Engineer: How does a nanobody grip a surface that mixes greasy side chains and prolines with glutamines, an arginine and polar backbone? That is the problem at this site on bacterial twitching motility protein PilT.

The target sequence is: MRLLLDTCTFLWAVAEPARLSDKARAALADTGNEVHLSAISAWEIAVKQARGHLDLSEPAAQYVPKYRETLQLLELPLDEASVLQVARLPRAHKDPFDRMLVCQAITHGLAIVTPDPLIVQYPIGIVW

The starting nanobody is: EVQLVESGGGLVQAGGSLRLSCVASGIGANVNYMAWYRQPPGNERDWVATILNDETYYADSVKGRFTVSRDNAKNTLYLQMNSLEPEDTATYYCWDATNFIWGQGTLVTVSS

Structure prediction before any mutation:
């Protein structure tokens, strides 16, 4: 499967893996899956740490690449094709980070690994 | 370009039924990854139902009353609406995730 983590799933996979569902944990462990971490999640983590809204063991600039590599996640850069679709996206979320992740998932044909119940409002693949 | 055209809206009394259609046309059109939204007068668009291939999801307010389906040969998405209530009055839109496009909408008015 080709997968995209939401930011919450990444943070839990690193620091609180018991909070992952059995399906999410199995999907991350399956070496046949291509699991991506978006630059949008990296940006969200950096912004929230800088504002004091996220407590990490080290600066985001070291934390994100370190654990992306440890978890064997692929980078997903932010592409113009994904960004320009945001105005056409239904308003299930108000958070711009979540809206951009959904746009990337749709544009790139990725299923999202997320506990977010609002995700069913989009016709995209979900793992939880 | 892909276009979506909704139809089947109209005036119906409470307790009645309507079936909406959303026809997708153009090169590459399909109805595999679709959603229904509705916009009540003076309000924002609200989610109604999602279809992802053969999986379906519904807003709590419509569960058991509304059914989404599709006919792939006709590139048509349907919304069967039963036991209609005045709160269901809205303009109904389909949305295509593959092409990131909205239809023009069809008005449903439910009178008491």
């Amino acid at each position: 499967m080709r997968l995209l983590l939401d930011t919450c799933t990444f943070l839990w996979a690193v620091a609180e893996p018991a909070r992952l569902s059995d399906k999410a944990r199995a999907a991350l462990a399956d070496t046949g899956n291509e699991v991506h971490l978006s630059a949008i999640s990296a940006w969200e983590i950096a912004v929230k740490q800088a504002r004091g809204h996220l407590d990490l063991s080290e600066p985001a600039a070291q934390y994100v690449p370190k654990y992306r590599e440890t978890l064997q996640l692929l980078e997903l850069p932010l592409d113009e094709a994904s960004v320009l679709q945001v105005a056409r996206l239904p308003r299930a979320h108000k958070d711009p980070f979540d809206r951009m992740l959904v746009c990337q998932a749709i544009t790139h044909g990725l299923a999202i690994v997320t506990p977010d119940p609002l995700i069913v409002q989009y016709p995209i693949g979900i793992v939880w | 370009e892909v276009q979506l055209v909704e139809s089947g809206g109209g005036l119906v009394q409470a307790g009645g039924s309507l079936r909406l259609s959303c026809v997708a046309s153009g090169i590459g059109a399909n109805v595999n990854y679709m959603a229904w939204y509705r916009q009540p007068p003076g309000n924002e668009r609200d989610w109604v139902a999602t279809i992802l291939n053969d999986e379906t999801y519904y807003a709590d307010s419509v569960k058991g009353r509304f059914t989404v389906s599709r006919d792939n040969a006709k590139n048509t998405l349907y919304l069967q609406m039963n036991s209609l209530e005045p709160e269901d009055t809205a303009t109904y839109y389909c949305w295509d995730a593959t092409n990131f496009i909205w239809g023009q909408g069809t008005l449903v008015t439910v009178s008491s």

Analyst: It has to cover the nonpolar patches without stranding polar groups away from water. The structures and binding effects here may be plausible, but they are predictions, not measurements. Numbering is sequential along each chain, not by an antibody scheme. Every change is on the binder, and each mutant is compared with the baseline, the best design so far.

Engineer: In CDR3, F100 rests against target Q85, R88, C103 and I106. What does F100->E do?

Analyst: It is predicted to be severely damaging, and no reliable bound arrangement emerges. Glutamate could in principle pair with target R88, but probably cannot replace a ring covering nonpolar surface.

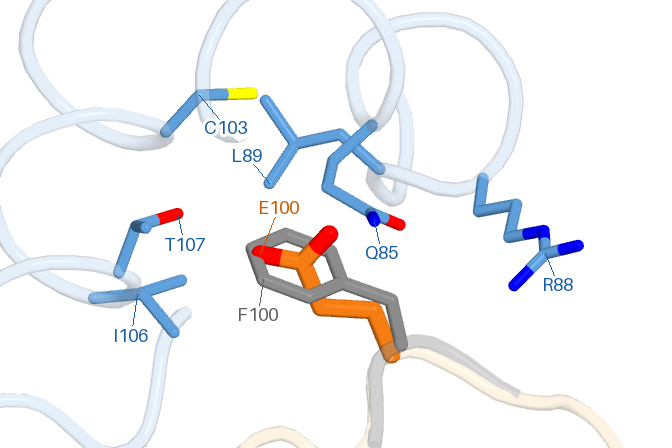
F100->E laid onto the baseline's pose, with the old side chain gray, the new one orange, and target residues including Q85, R88, C103 and I106 blue. The close-ups each come from a single predicted structure, whose polar contacts are dashed; the description keeps to bonds found in a majority of the models.

Engineer: Its neighbor N99 only grazes target R88. What about N99->E?

Analyst: The change is predicted to be tolerated, with no real difference, so the baseline stays. Glutamate also just brushes R88, perhaps too loosely for its charge to matter.

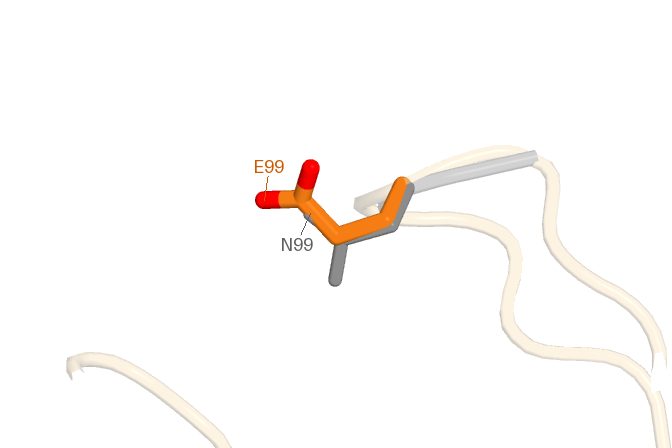
N99->E, with no target residue close enough to draw.

Engineer: T50 in CDR2 hydrogen-bonds to the backbone of target V120 and Q121 and touches P123. How does T50->V fare?

Analyst: Heavy damage is predicted, with no convincing placement of the binder. Valine is about threonine's size but lacks its hydroxyl, which suggests those hydrogen bonds matter.

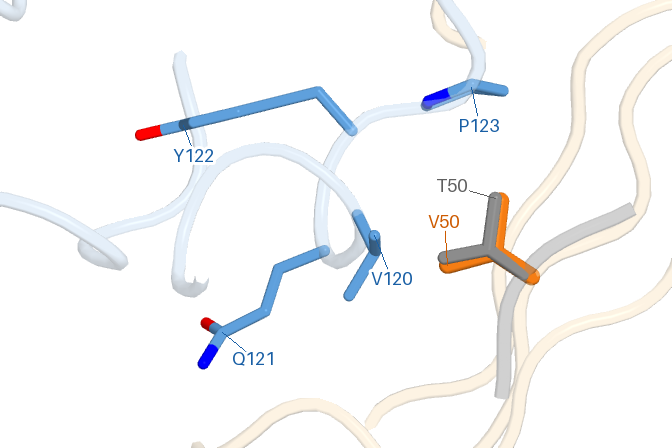
T50->V laid onto the baseline's pose, beside target V120, Q121, Y122 and P123.

Engineer: Suppose F100->S puts a small residue where the ring meets target Q85, R88, C103 and I106?

Analyst: That is predicted to be very damaging, leaving the complex uncertain. Serine brings no charge, so losing the ring itself seems enough to hurt.

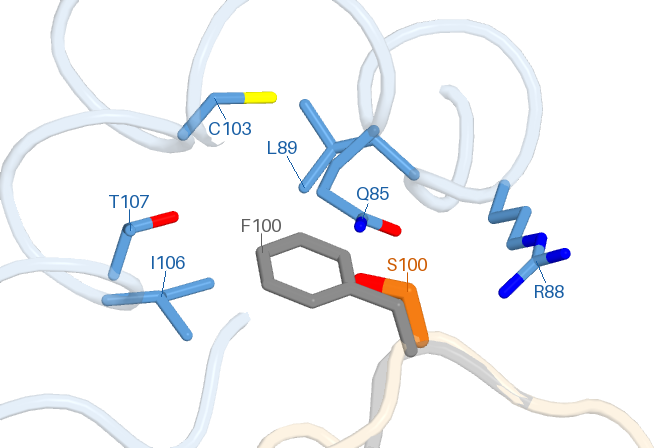
F100->S laid onto the baseline's pose, near target Q85, R88, C103 and I106.

Engineer: Y57 in CDR2 leans on target V120. What happens with Y57->F?

Analyst: This mutant is predicted to be strongly damaging and has no dependable docking. Only a hydroxyl is removed, so a polar tip may matter, though tyrosine's contacts do not explain why.

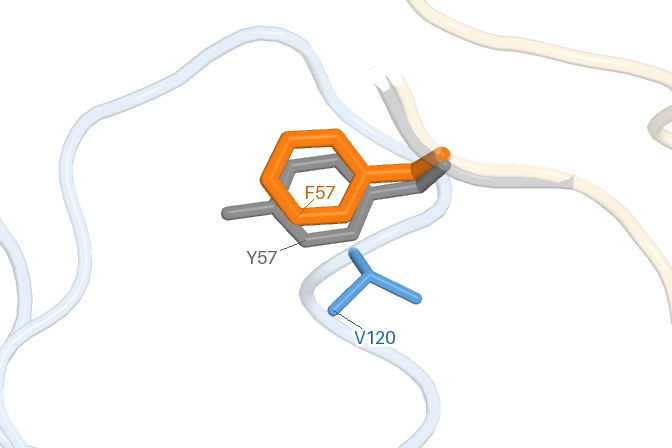
Y57->F laid onto the baseline's pose, next to target V120.

Engineer: A97 in CDR3 touches target I106 and P123. And A97->Y?

Analyst: The prediction is severely damaging, with no trustworthy bound structure. A tyrosine ring probably overfills a space that suits a methyl group.

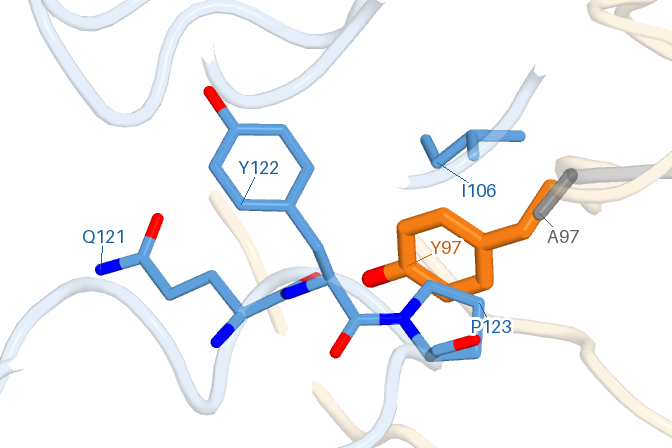
A97->Y laid onto the baseline's pose, near target I106, Q121, Y122 and P123.

Engineer: What about T50->W, replacing the threonine that bonds to the backbone of target V120 and Q121?

Analyst: It is predicted to be damaging, though less so than valine. The binder's placement is unclear, and the missing hydroxyl and added bulk are plausible causes.

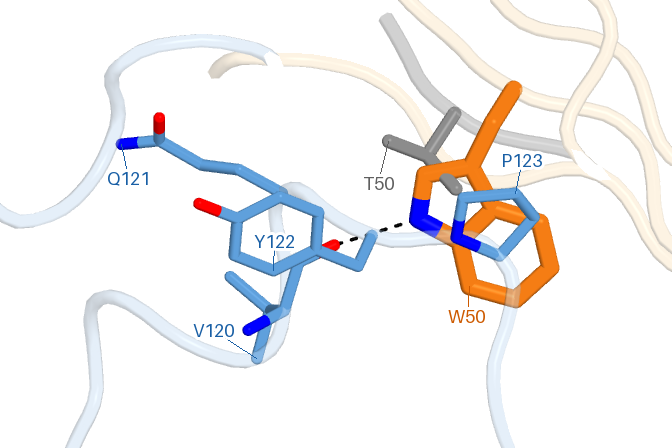
T50->W with target V120, Q121, Y122 and P123.

Engineer: And T50->Y, against that same stretch of target backbone?

Analyst: This too is predicted to be damaging. Tyrosine bonds to the backbone of target V120 and Y122 and lies along V120 through P123. Binder A35 gains contact with target P123, but binder Y33 loses it, and binder W47 and Y57 let go of target V120. The larger residue seems to displace its neighbors.

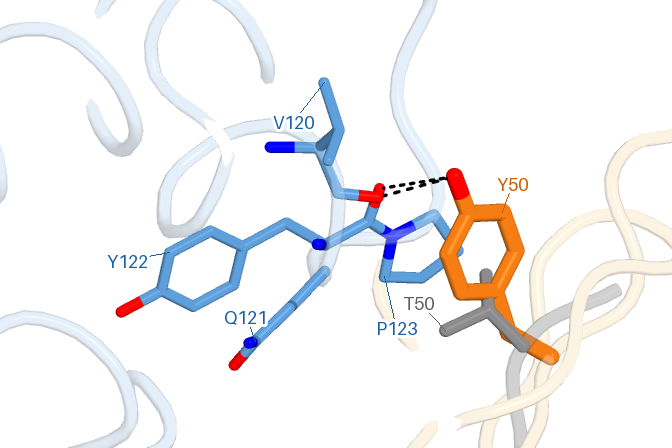
T50->Y with target V120, Q121, Y122 and P123.

Engineer: F100->W offers a different aromatic ring to target Q85, R88, C103 and I106. What follows?

Analyst: A strongly damaging effect is predicted, without a credible bound arrangement. Taken with glutamate and serine, this suggests the patch needs phenylalanine's shape as well as its hydrophobicity.

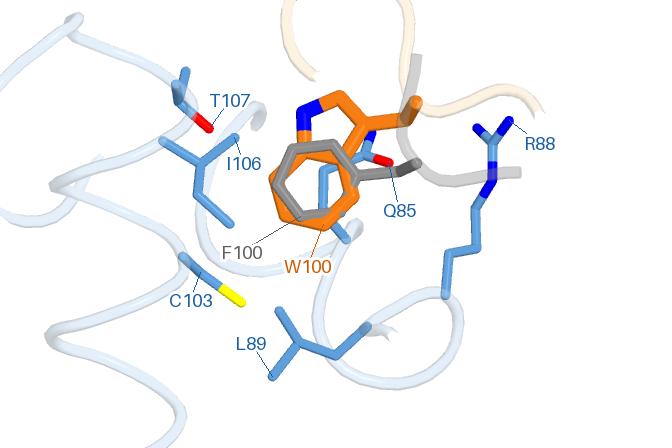
F100->W among target Q85, R88, C103 and I106.

Engineer: Y33 in CDR1 sits against target P123. What does Y33->N do?

Analyst: It is predicted to be advantageous, and this mutant becomes the baseline. Asparagine still touches P123. A smaller residue may fit more easily, but the contacts show no clear cause.

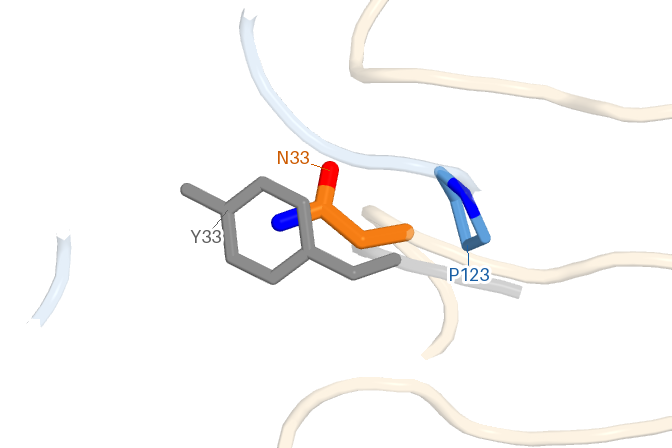
Y33->N beside target P123.

Engineer: W95 in CDR3 bonds to the backbone of target R88 and covers L89, P90 and P123. How about W95->F?

Analyst: That change is predicted to be damaging. Phenylalanine keeps both prolines but loses L89 and the hydrogen bond, while binder T50 loses its bond to the backbone of target Q121. Tryptophan's ring NH and broader face probably both contribute.

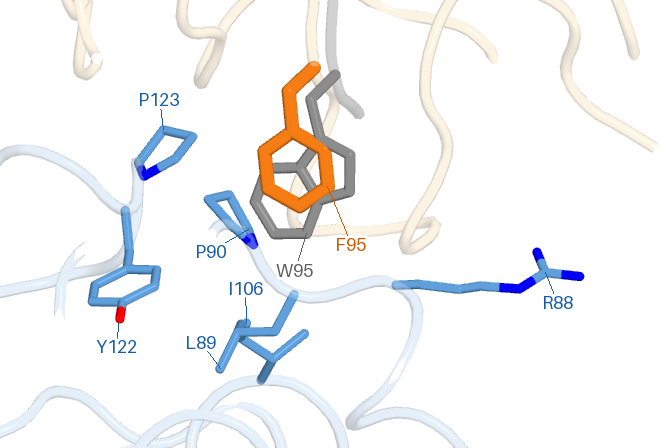
W95->F with target R88, L89, P90 and P123.

Engineer: What if Y57->R replaces the tyrosine lying on target V120?

Analyst: It is predicted to be highly advantageous, and R57 joins N33 in the baseline. Arginine still touches V120 and hydrogen-bonds to the backbone of target V120, Y122 and I124. Binder Y37 moves its bond from the backbone of target Q121 to the side chain, and both Y37 and binder T50 now press against that glutamine, though T50 loses its bond to V120. The gain likely comes from arginine's guanidinium group donating to several carbonyls at once.

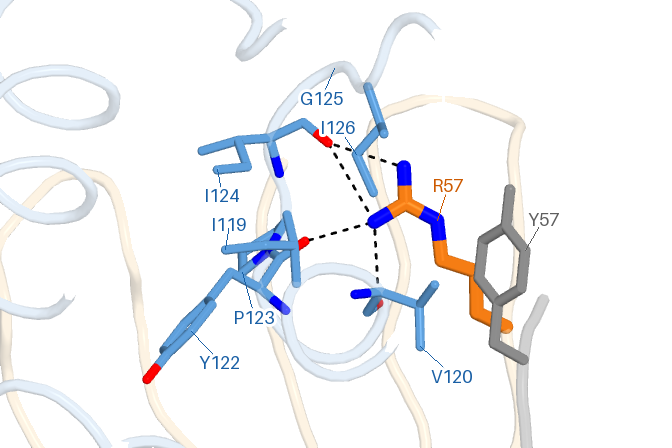
Y57->R with target residues including V120, Y122 and I124.

Engineer: With R57 bonded to the backbone of target V120, Y122 and I124, what does R57->K do?

Analyst: Lysine is predicted to be very damaging. It touches V120 but makes none of those bonds. Binder Y37 also loses target Q121, whose backbone now bonds to binder W47. Positive charge alone apparently cannot replace arginine's flat array of donors.

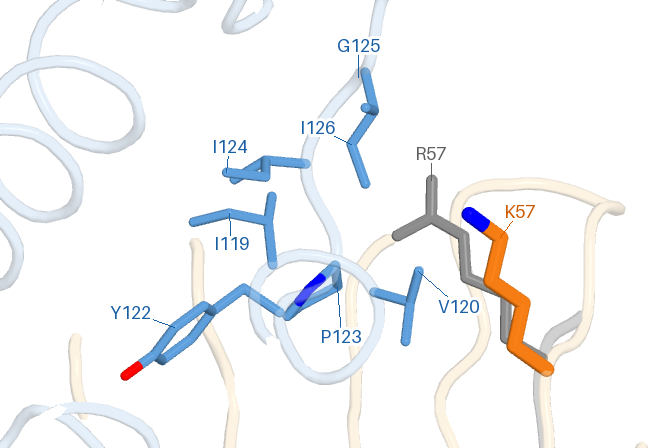
R57->K with target residues including V120, Y122 and I124.

Engineer: In this baseline, A97 touches only target P123. What about A97->I?

Analyst: The predicted effect is severely damaging, and the complex cannot be placed reliably. Like tyrosine, branched isoleucine is probably too bulky here.

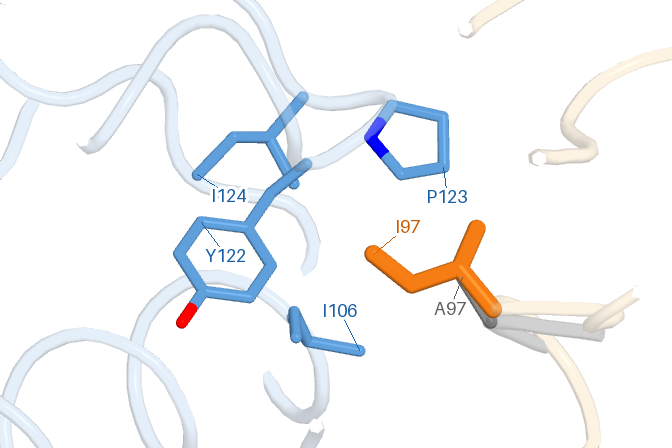
A97->I near target I106, Y122, P123 and I124.

Engineer: N33 also contacts target P123. How does N33->S compare?

Analyst: It is predicted to be tolerated, about level with the baseline, so N33 stays. Serine keeps the contact, suggesting that either small polar residue serves.

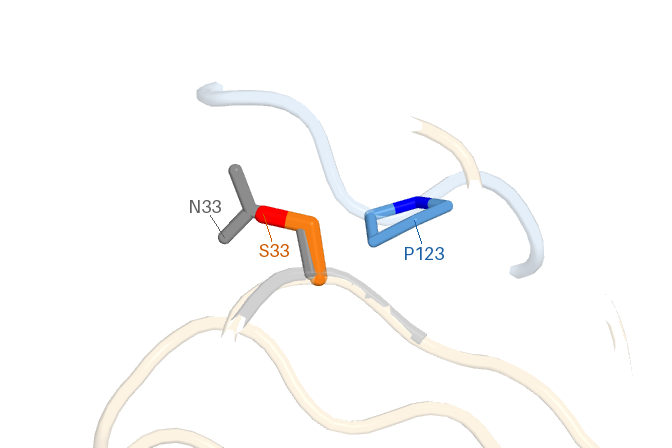
N33->S beside target P123.

Engineer: And A97->P, at the alanine next to target P123?

Analyst: Proline is predicted to be strongly damaging. It touches target I106 as well as P123, binder W95 reaches target Y122, and binder W47 bonds to the backbone of target Q121. However, binder N33 loses P123 and binder Y37 loses Q121. Proline's ring may crowd or reshape the loop in a way the added contacts cannot repay.

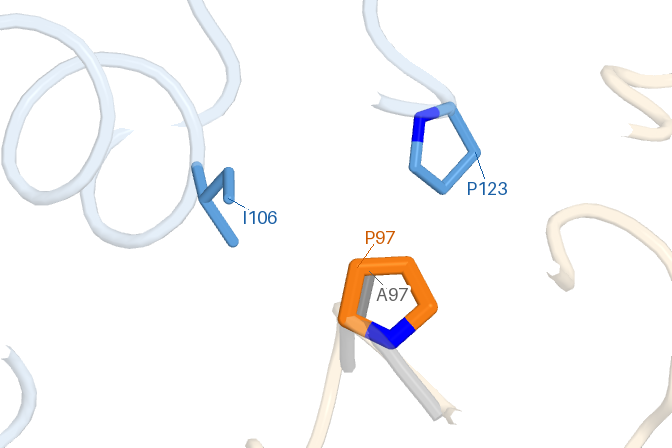
A97->P with target I106 and P123.

Engineer: I101 in CDR3 has no consistent contact with the target. What comes of I101->E?

Analyst: The prediction is that it is tolerated, with essentially no effect, and I101 is kept. Glutamate forms a salt bridge with target R88, but the cost of taking water from both charges may cancel the benefit.

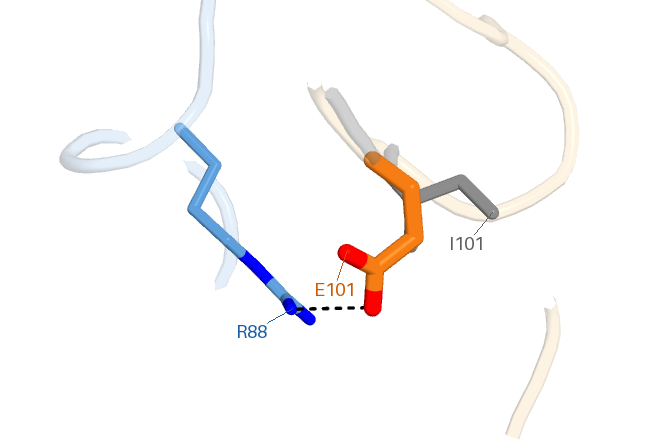
I101->E beside target R88.

Engineer: R57 lies on target V120 while bonding to the nearby backbone. What about R57->I?

Analyst: That is predicted to be highly damaging. Isoleucine keeps the V120 contact, but its side chain cannot hydrogen-bond. Binder Y37 loses target Q121 and binder T50 stops pressing on it, although binder W47 gains a bond to its backbone. As with lysine, losing arginine's bonds is the likely cause.

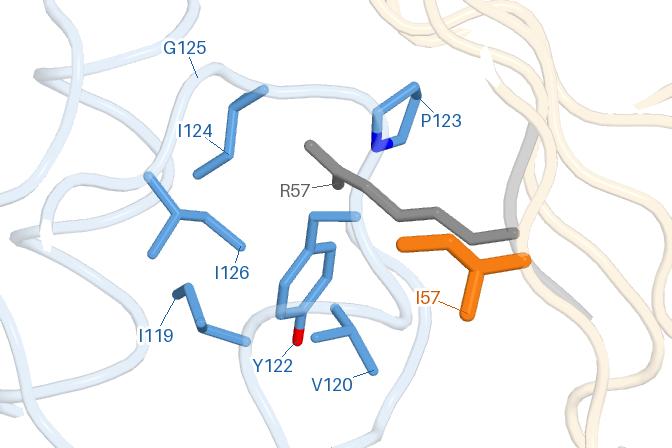
R57->I with target residues including V120, Y122 and I124.

Engineer: In the baseline, T50 bonds to the backbone of target Q121 and touches Q121 and P123. How does T50->N fare?

Analyst: It is predicted to be damaging. Asparagine bonds to the backbone of target V120, Q121 and Y122 and still touches P123, while binder W47 gains a bond to the Q121 backbone. But binder R57 loses its bond to V120, and binder Y37 loses Q121. The new bonds seem to compete with a better existing network.

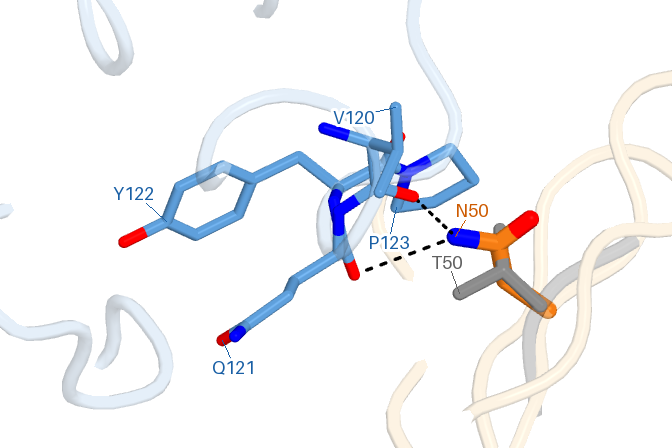
T50->N with target V120, Q121, Y122 and P123.

Engineer: Which design comes out best overall?

Analyst: The one carrying Y33->N + Y57->R. Its predicted binding is far better than that of the starting nanobody, and its interface is modelled with confidence.

Its sequence is: EVQLVESGGGLVQAGGSLRLSCVASGIGANVNNMAWYRQPPGNERDWVATILNDETRYADSVKGRFTVSRDNAKNTLYLQMNSLEPEDTATYYCWDATNFIWGQGTLVTVSS

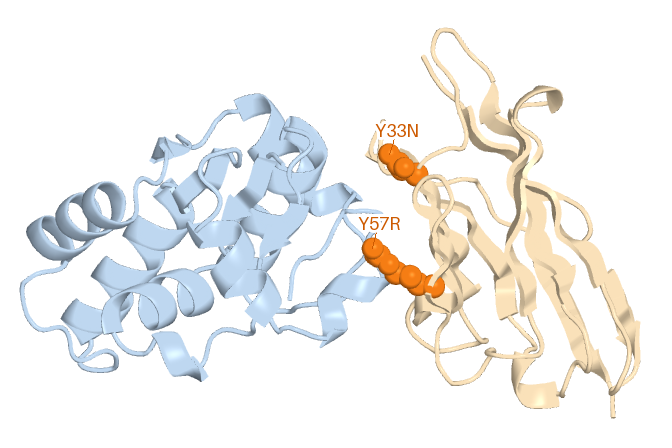
The whole final complex, with the target pale blue, the binder pale orange and the side chains from Y33->N + Y57->R as orange spheres.

Engineer: So what does this target want from a binder?

Analyst: The predictions favor well-placed hydrogen bonds to the target backbone from V120 to I124. On the binder, that means arginine at 57, where lysine and isoleucine fall far short, and threonine at 50, whose compact hydroxyl appears to bond without disturbing its neighbors. Around target P123, they favor small binder residues: alanine at 97, and asparagine or serine at 33.

They also favor two particular aromatics in the binder: phenylalanine at 100 against target Q85, R88, C103 and I106, and tryptophan at 95, spanning target P90 and P123 while bonding to the R88 backbone. Binder Y37, W47, L52 and W102 complete the modelled interface, though no mutant tests them.

The predictions argue against bulk at binder positions 50 and 97, proline at 97, and a polar residue or larger ring at 100. Glutamate at 99 or 101, near target R88, brings no expected gain, and extra contacts are disfavored where they come at the expense of those the neighbors already make.